# Fitting a nanobody to a SnoaL-like domain

A protein surface that mixes charged and nonpolar groups poses a chemical problem: covering the nonpolar parts also strips water from their polar neighbours, and a binder must repay that cost. The site here, on a SnoaL-like domain-containing protein from Bacteroidota, spreads such a mixture over helix, strand and loop.

Target sequence: MTTQQAIMTTQEVAARFNELAQQEKWFQIQEELFAGNVKSIDPVNSPYMGYAEGKEAVRQKGEEFVSRITDLHRAYTSEPIVTGNHFAVTRELEITVQPHGRIQMNEIMLYEVKDGQIISEQFFY

Starting nanobody: QLQLVESGGGLVQAGGSMRLSCAASRNIGDFPVGWHRQAPGKQRELVAKIFSRYPYYADSVKGRFTISRDNTKNTVYLQMNSLKVEDTAVYYCAALEIERIKKYWGQGTQVTVSS

Modelled complex:
Amino acid sequence: MTTQQAIMTTQEVAARFNELAQQEKWFQIQEELFAGNVKSIDPVNSPYMGYAEGKEAVRQKGEEFVSRITDLHRAYTSEPIVTGNHFAVTRELEITVQPHGRIQMNEIMLYEVKDGQIISEQFFY
Amino acid sequence: QLQLVESGGGLVQAGGSMRLSCAASRNIGDFPVGWHRQAPGKQRELVAKIFSRYPYYADSVKGRFTISRDNTKNTVYLQMNSLKVEDTAVYYCAALEIERIKKYWGQGTQVTVSS
């Protein structure tokens, strides 16, 4: 006998995202919520990070950035705003990161959901 | 609470080698961890750090020092080769707990390089 599991709605994905994001559990978000073919999109010519596609490559992108952080001074992530198949948060982050030194990043983070999984993340800064 | 305890420091002749250890009181596999040093009258400076597979080194130690970790022992190592008198300092282990926005420091271990 097969038991069907309900696919999470966009609202449910955003709620789980928020629970983890408020704890700064960014790699767990990727593990639980990202689709295998997820896209991670930074601004064109970002001095910090670039485009990655696929769950493994997106994980490595984040790990490489974190490996250069020497200090975390402040972090804030808003509650999500949800509509249709998207949700978004604002994030304010003040870090010391090599080779850039102490920087402030203020961004909008936009997520697209399909079949209960995040299929893209896009950063605006 | 995270406790970091350095060991392995001491006196060594220039050109020699030394290995520092930093034992953590709990799992630090999710933490960027590294080594800083402070010579008398100078500011504390980053020497090396590692997160996941990504080590980073200060230019002054690149090619001579190697950072590594053993997650089964919750321990981070700094292998220091071709030591110079200017490497003399107190060496501190540091770990950054992103989830709590907190940096932890050990008490330090003295490394003295004699000519």

Nothing here is measured, and all structures and effects on binding are predictions. Numbering is sequential along each chain and follows no antibody scheme. Each step makes one replacement in the incumbent, the best nanobody so far, and only an improvement is carried forward.

## CDR2 and CDR1 against the helix

Step 1 makes F51->L, and we would expect binding to be weaker than the incumbent's. In CDR2, F51 rests against target F27, E63, V66 and S67. With leucine, the complex cannot be modelled reliably. A smaller, branched side chain probably cannot cover the patch that the flat ring spans.

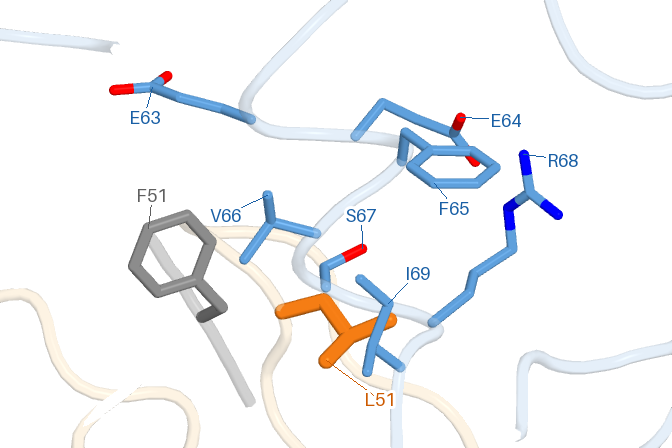
F51->L laid onto the earlier pose, with the old side chain gray, the new one orange and target residues, including E63, V66 and S67, blue. Only one of the repeated predictions is pictured each time, with dashes for its possible hydrogen bonds; a bond that most other predictions lack is treated as absent in the text.

Step 2 computes Y54->K against the incumbent, and the outcome is negative for binding. The CDR2 tyrosine lies on target E63 and E64. Lysine might seem a natural partner for two glutamates, yet the variant finds no dependable placement, suggesting that the ring's packing matters more than an opposite charge.

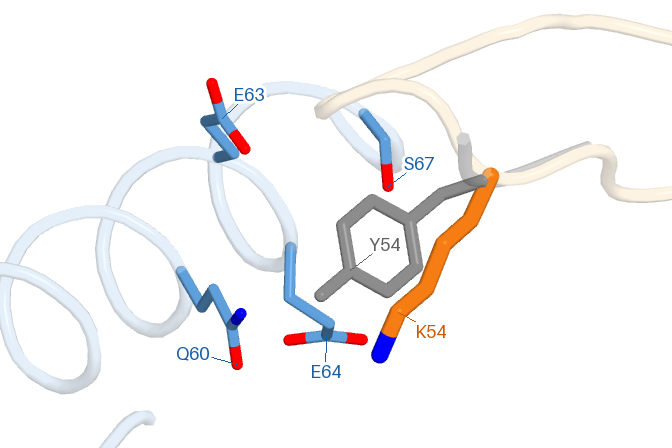
Y54->K laid onto the earlier pose, beside target Q60, E63, E64 and S67.

In step 3, F51->H likely disfavors complex formation. Histidine keeps a ring where phenylalanine meets target F27 and V66, but it is smaller and more polar, and no trustworthy pose emerges. Taken with leucine, this suggests that the position needs both breadth and nonpolar character.

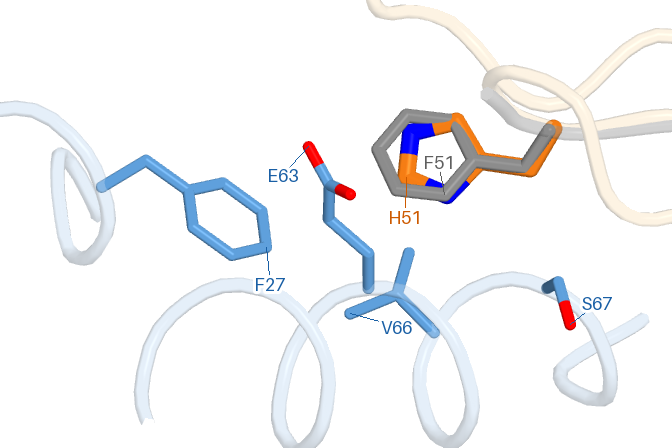
F51->H laid onto the earlier pose, beside target F27, E63, V66 and S67.

Step 4 introduces P32->Y, and predicted binding deteriorates relative to the incumbent. The compact CDR1 proline touches target V66, whereas the tyrosine variant has no well-defined bound arrangement. The ring may crowd the helix, or the loop may need proline's rigidity.

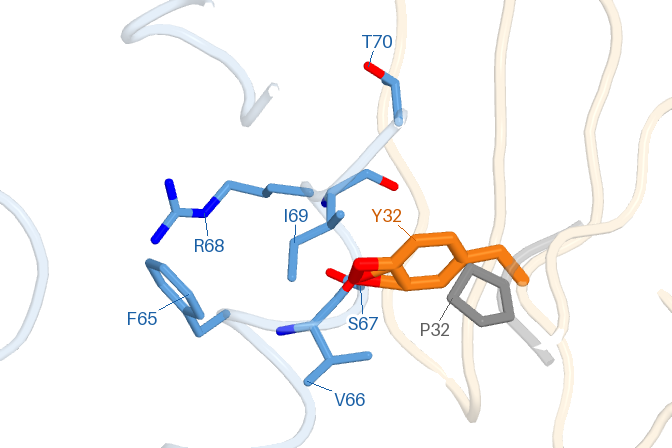
P32->Y near target F65, V66 and S67.

## CDR3 along the strand

For the K103->F variant of step 5, we would expect weaker binding than the incumbent's. Binder K103 hydrogen-bonds to the backbone of target T70 and lies against D71, forming a salt bridge with it. Phenylalanine can supply neither polar interaction, which may be why the variant cannot be placed with confidence.

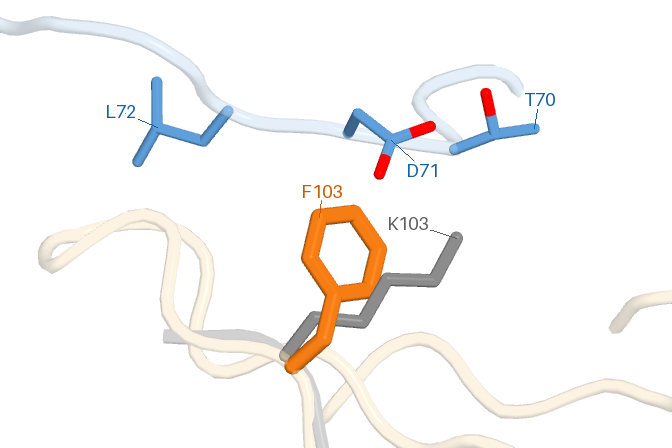
K103->F laid onto the earlier pose, beside target T70, D71 and L72.

Step 6 compares L96->V with the incumbent, and the computed effect on binding is negative. Binder L96 leans on target D71. The variant's pose is uncertain, but valine is one carbon shorter and plausibly fails to reach the strand.

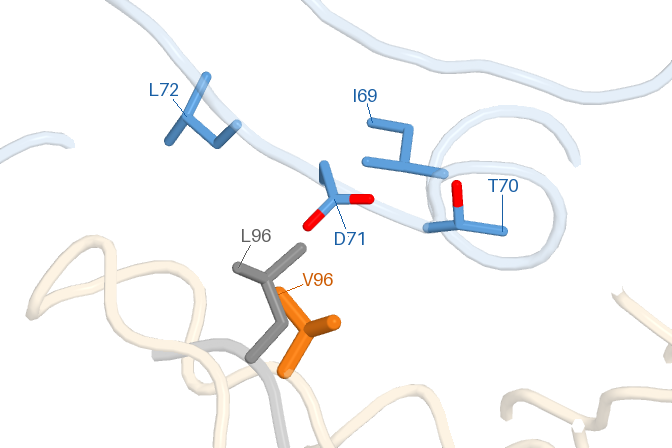
L96->V beside target I69, T70, D71 and L72.

L96->Q, in step 7, likely disfavors association too. Glutamine has the length to reach target D71, yet it also yields no reliable complex. Reach alone therefore seems insufficient, and leucine's shape or nonpolar tip probably matters.

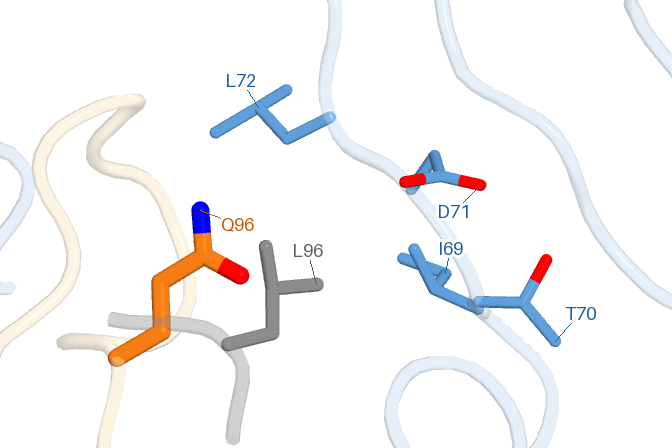
L96->Q beside target I69, T70, D71 and L72.

## CDR3 and CDR2 around the helix and neighbouring loop

Step 8 brings in I98->L, and predicted binding improves. In CDR3, isoleucine only grazes target E24 and L72, while leucine settles against V66 and L72. The two side chains are isomers, so the gain probably comes from shape: moving the branch outward lets one residue meet nonpolar groups on both helix and strand. L98 joins the incumbent.

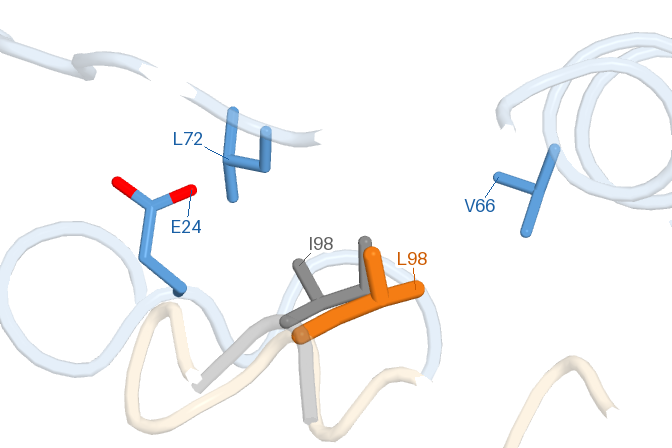
I98->L among target E24, V66 and L72.

With S52->K in step 9, we would expect binding to be stronger than the incumbent's. The CDR2 serine touches target E63 and hydrogen-bonds to it. Lysine keeps the touch, loses the bond and brings its charge near the like charge of target R59. These contacts do not explain the gain, but K52 is carried forward.

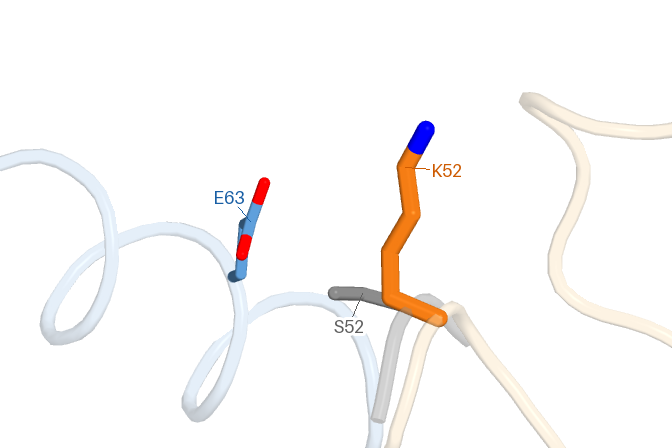
S52->K beside target E63.

Step 10 computes E99->Q, with a negative outcome for binding. In CDR3, E99 rests on target K25, whereas glutamine merely brushes Q23, E24 and K25. Removing the charge probably weakens an attraction to that lysine. A new hydrogen bond from binder Y54 to the backbone of target Q60 does not make up the difference.

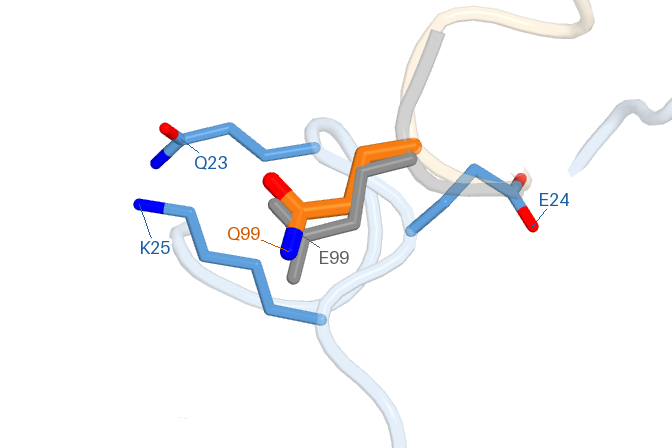
E99->Q beside target Q23, E24 and K25.

In step 11, L98->M likely leaves complex formation unaffected. In this comparison leucine contacts target V66, and methionine contacts L72 instead. One nonpolar contact appears to be traded for another of similar worth, and the incumbent keeps L98.

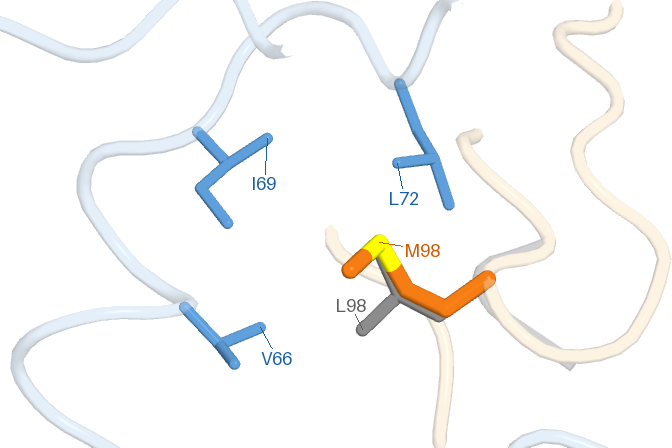
L98->M among target V66, I69 and L72.

## The helix end and the strand beyond it

Step 12 makes K49->L, and predicted binding improves greatly. The CDR2 lysine hydrogen-bonds to the backbone of target S67 and I69 and touches T70. Leucine gives up those bonds and fits against R68 and T70. Three contacts seen in the starting design also return: binder P32 with target V66, framework L46 with target T70, and binder Y56 with target R68.

A reasonable inference is that lysine's hydrogen bonds do not repay the cost of holding a partly dehydrated positive charge near target R68. Leucine avoids that cost and can lie along the hydrocarbon parts of polar side chains. L49 enters the incumbent.

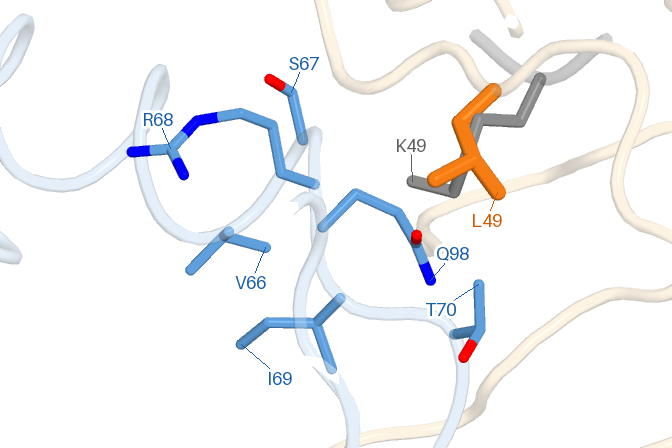
K49->L near target S67, R68, I69 and T70.

For I101->K in step 13, we would expect binding on par with the incumbent's. Lysine preserves this CDR3 position's contact with target L72 and adds one with E24, while binder L96 loses touch with L72. Gain and loss may cancel, and I101 stays.

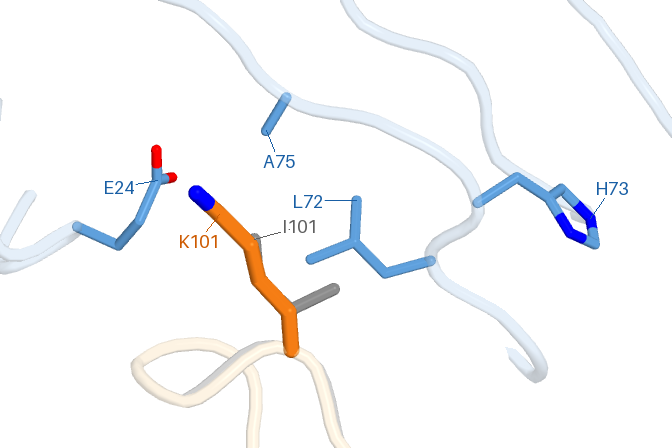
I101->K among target E24, L72, H73 and A75.

Step 14 sets L49->R against the incumbent, and the computed outcome is strongly negative for binding. Arginine touches target T70 and restores the backbone hydrogen bonds to S67 and I69, but gives up the packing against R68. Binder L96 also parts from target L72. Two positive residues now make the same bonds and both fare far worse than leucine, supporting the inference that positive charge is costly here.

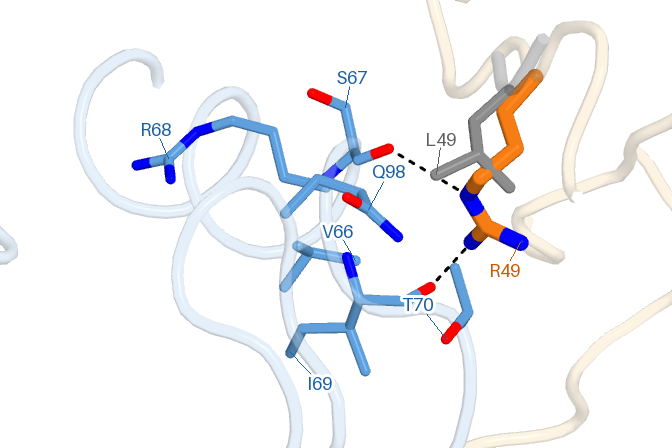
L49->R near target S67, R68, I69 and T70.

K103->Q, in step 15, likely disfavors complex formation. Glutamine retains the hydrogen bond to the backbone of target T70 and forms another with D71, but lysine's salt bridge and packing with D71 disappear. Since neither phenylalanine nor a neutral hydrogen-bond donor matches lysine, the charge pairing itself seems valuable.

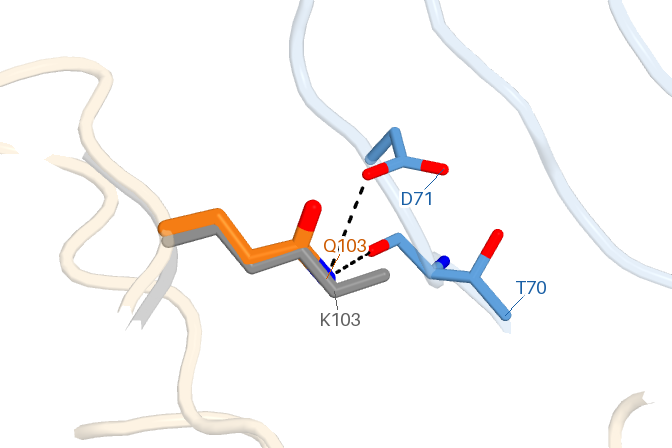
K103->Q beside target T70 and D71.

Step 16 introduces L96->Y, and predicted binding deteriorates sharply. In the incumbent, L96 nestles against target I69, D71 and L72. Tyrosine scarcely meets D71, and binder L98 loses its contact with target V66. The ring is probably too bulky and displaces the loop. Alongside valine and glutamine, it points to a space closely matched to leucine.

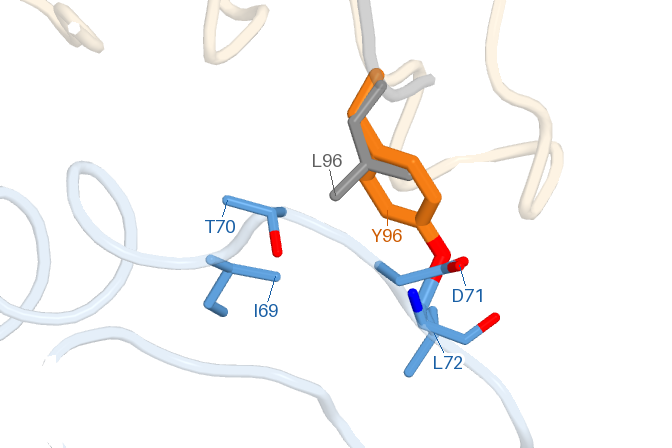
L96->Y beside target I69, T70, D71 and L72.

## The whole interface

The best design carries I98->L + S52->K + K49->L. It is predicted to bind far better than the starting nanobody, and its interface is modelled with confidence.

Final nanobody: QLQLVESGGGLVQAGGSMRLSCAASRNIGDFPVGWHRQAPGKQRELVALIFKRYPYYADSVKGRFTISRDNTKNTVYLQMNSLKVEDTAVYYCAALELERIKKYWGQGTQVTVSS

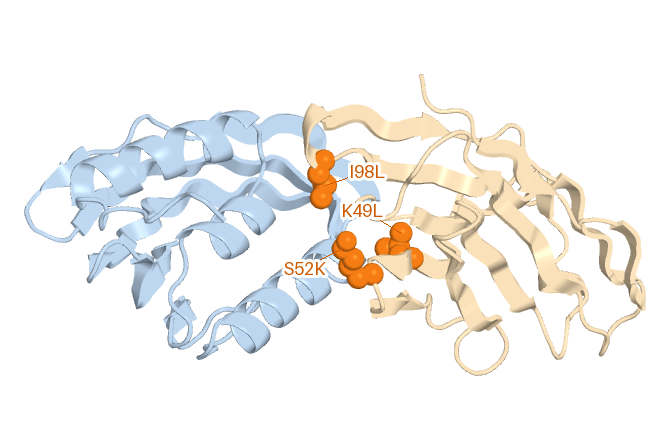
The final complex, with the target pale blue, the binder pale orange and the side chains that differ from the start as orange spheres.

Against the target's helix, the predictions favor aromatic rings at binder positions 51 and 54, with a compact proline at 32. They prefer lysine to serine at 52, for reasons the contacts leave open. Beside target R68 and T70 they favor leucine at binder position 49, the source of the largest single predicted gain.

In CDR3, they favor closely fitted nonpolar side chains over target V66, I69 and L72: leucine at 96, and leucine or methionine at 98. Position 101 accepts isoleucine or lysine. Charge is worth keeping where binder K103 meets target D71 and binder E99 meets target K25.

The changes to avoid, by these predictions, are shrinking F51, exchanging Y54 for lysine, putting a bulky ring at 32 or 96, making 96 shorter or polar, and neutralizing 99 or 103. A positive side chain at 49 is also disfavored, even when it makes hydrogen bonds to the target's backbone.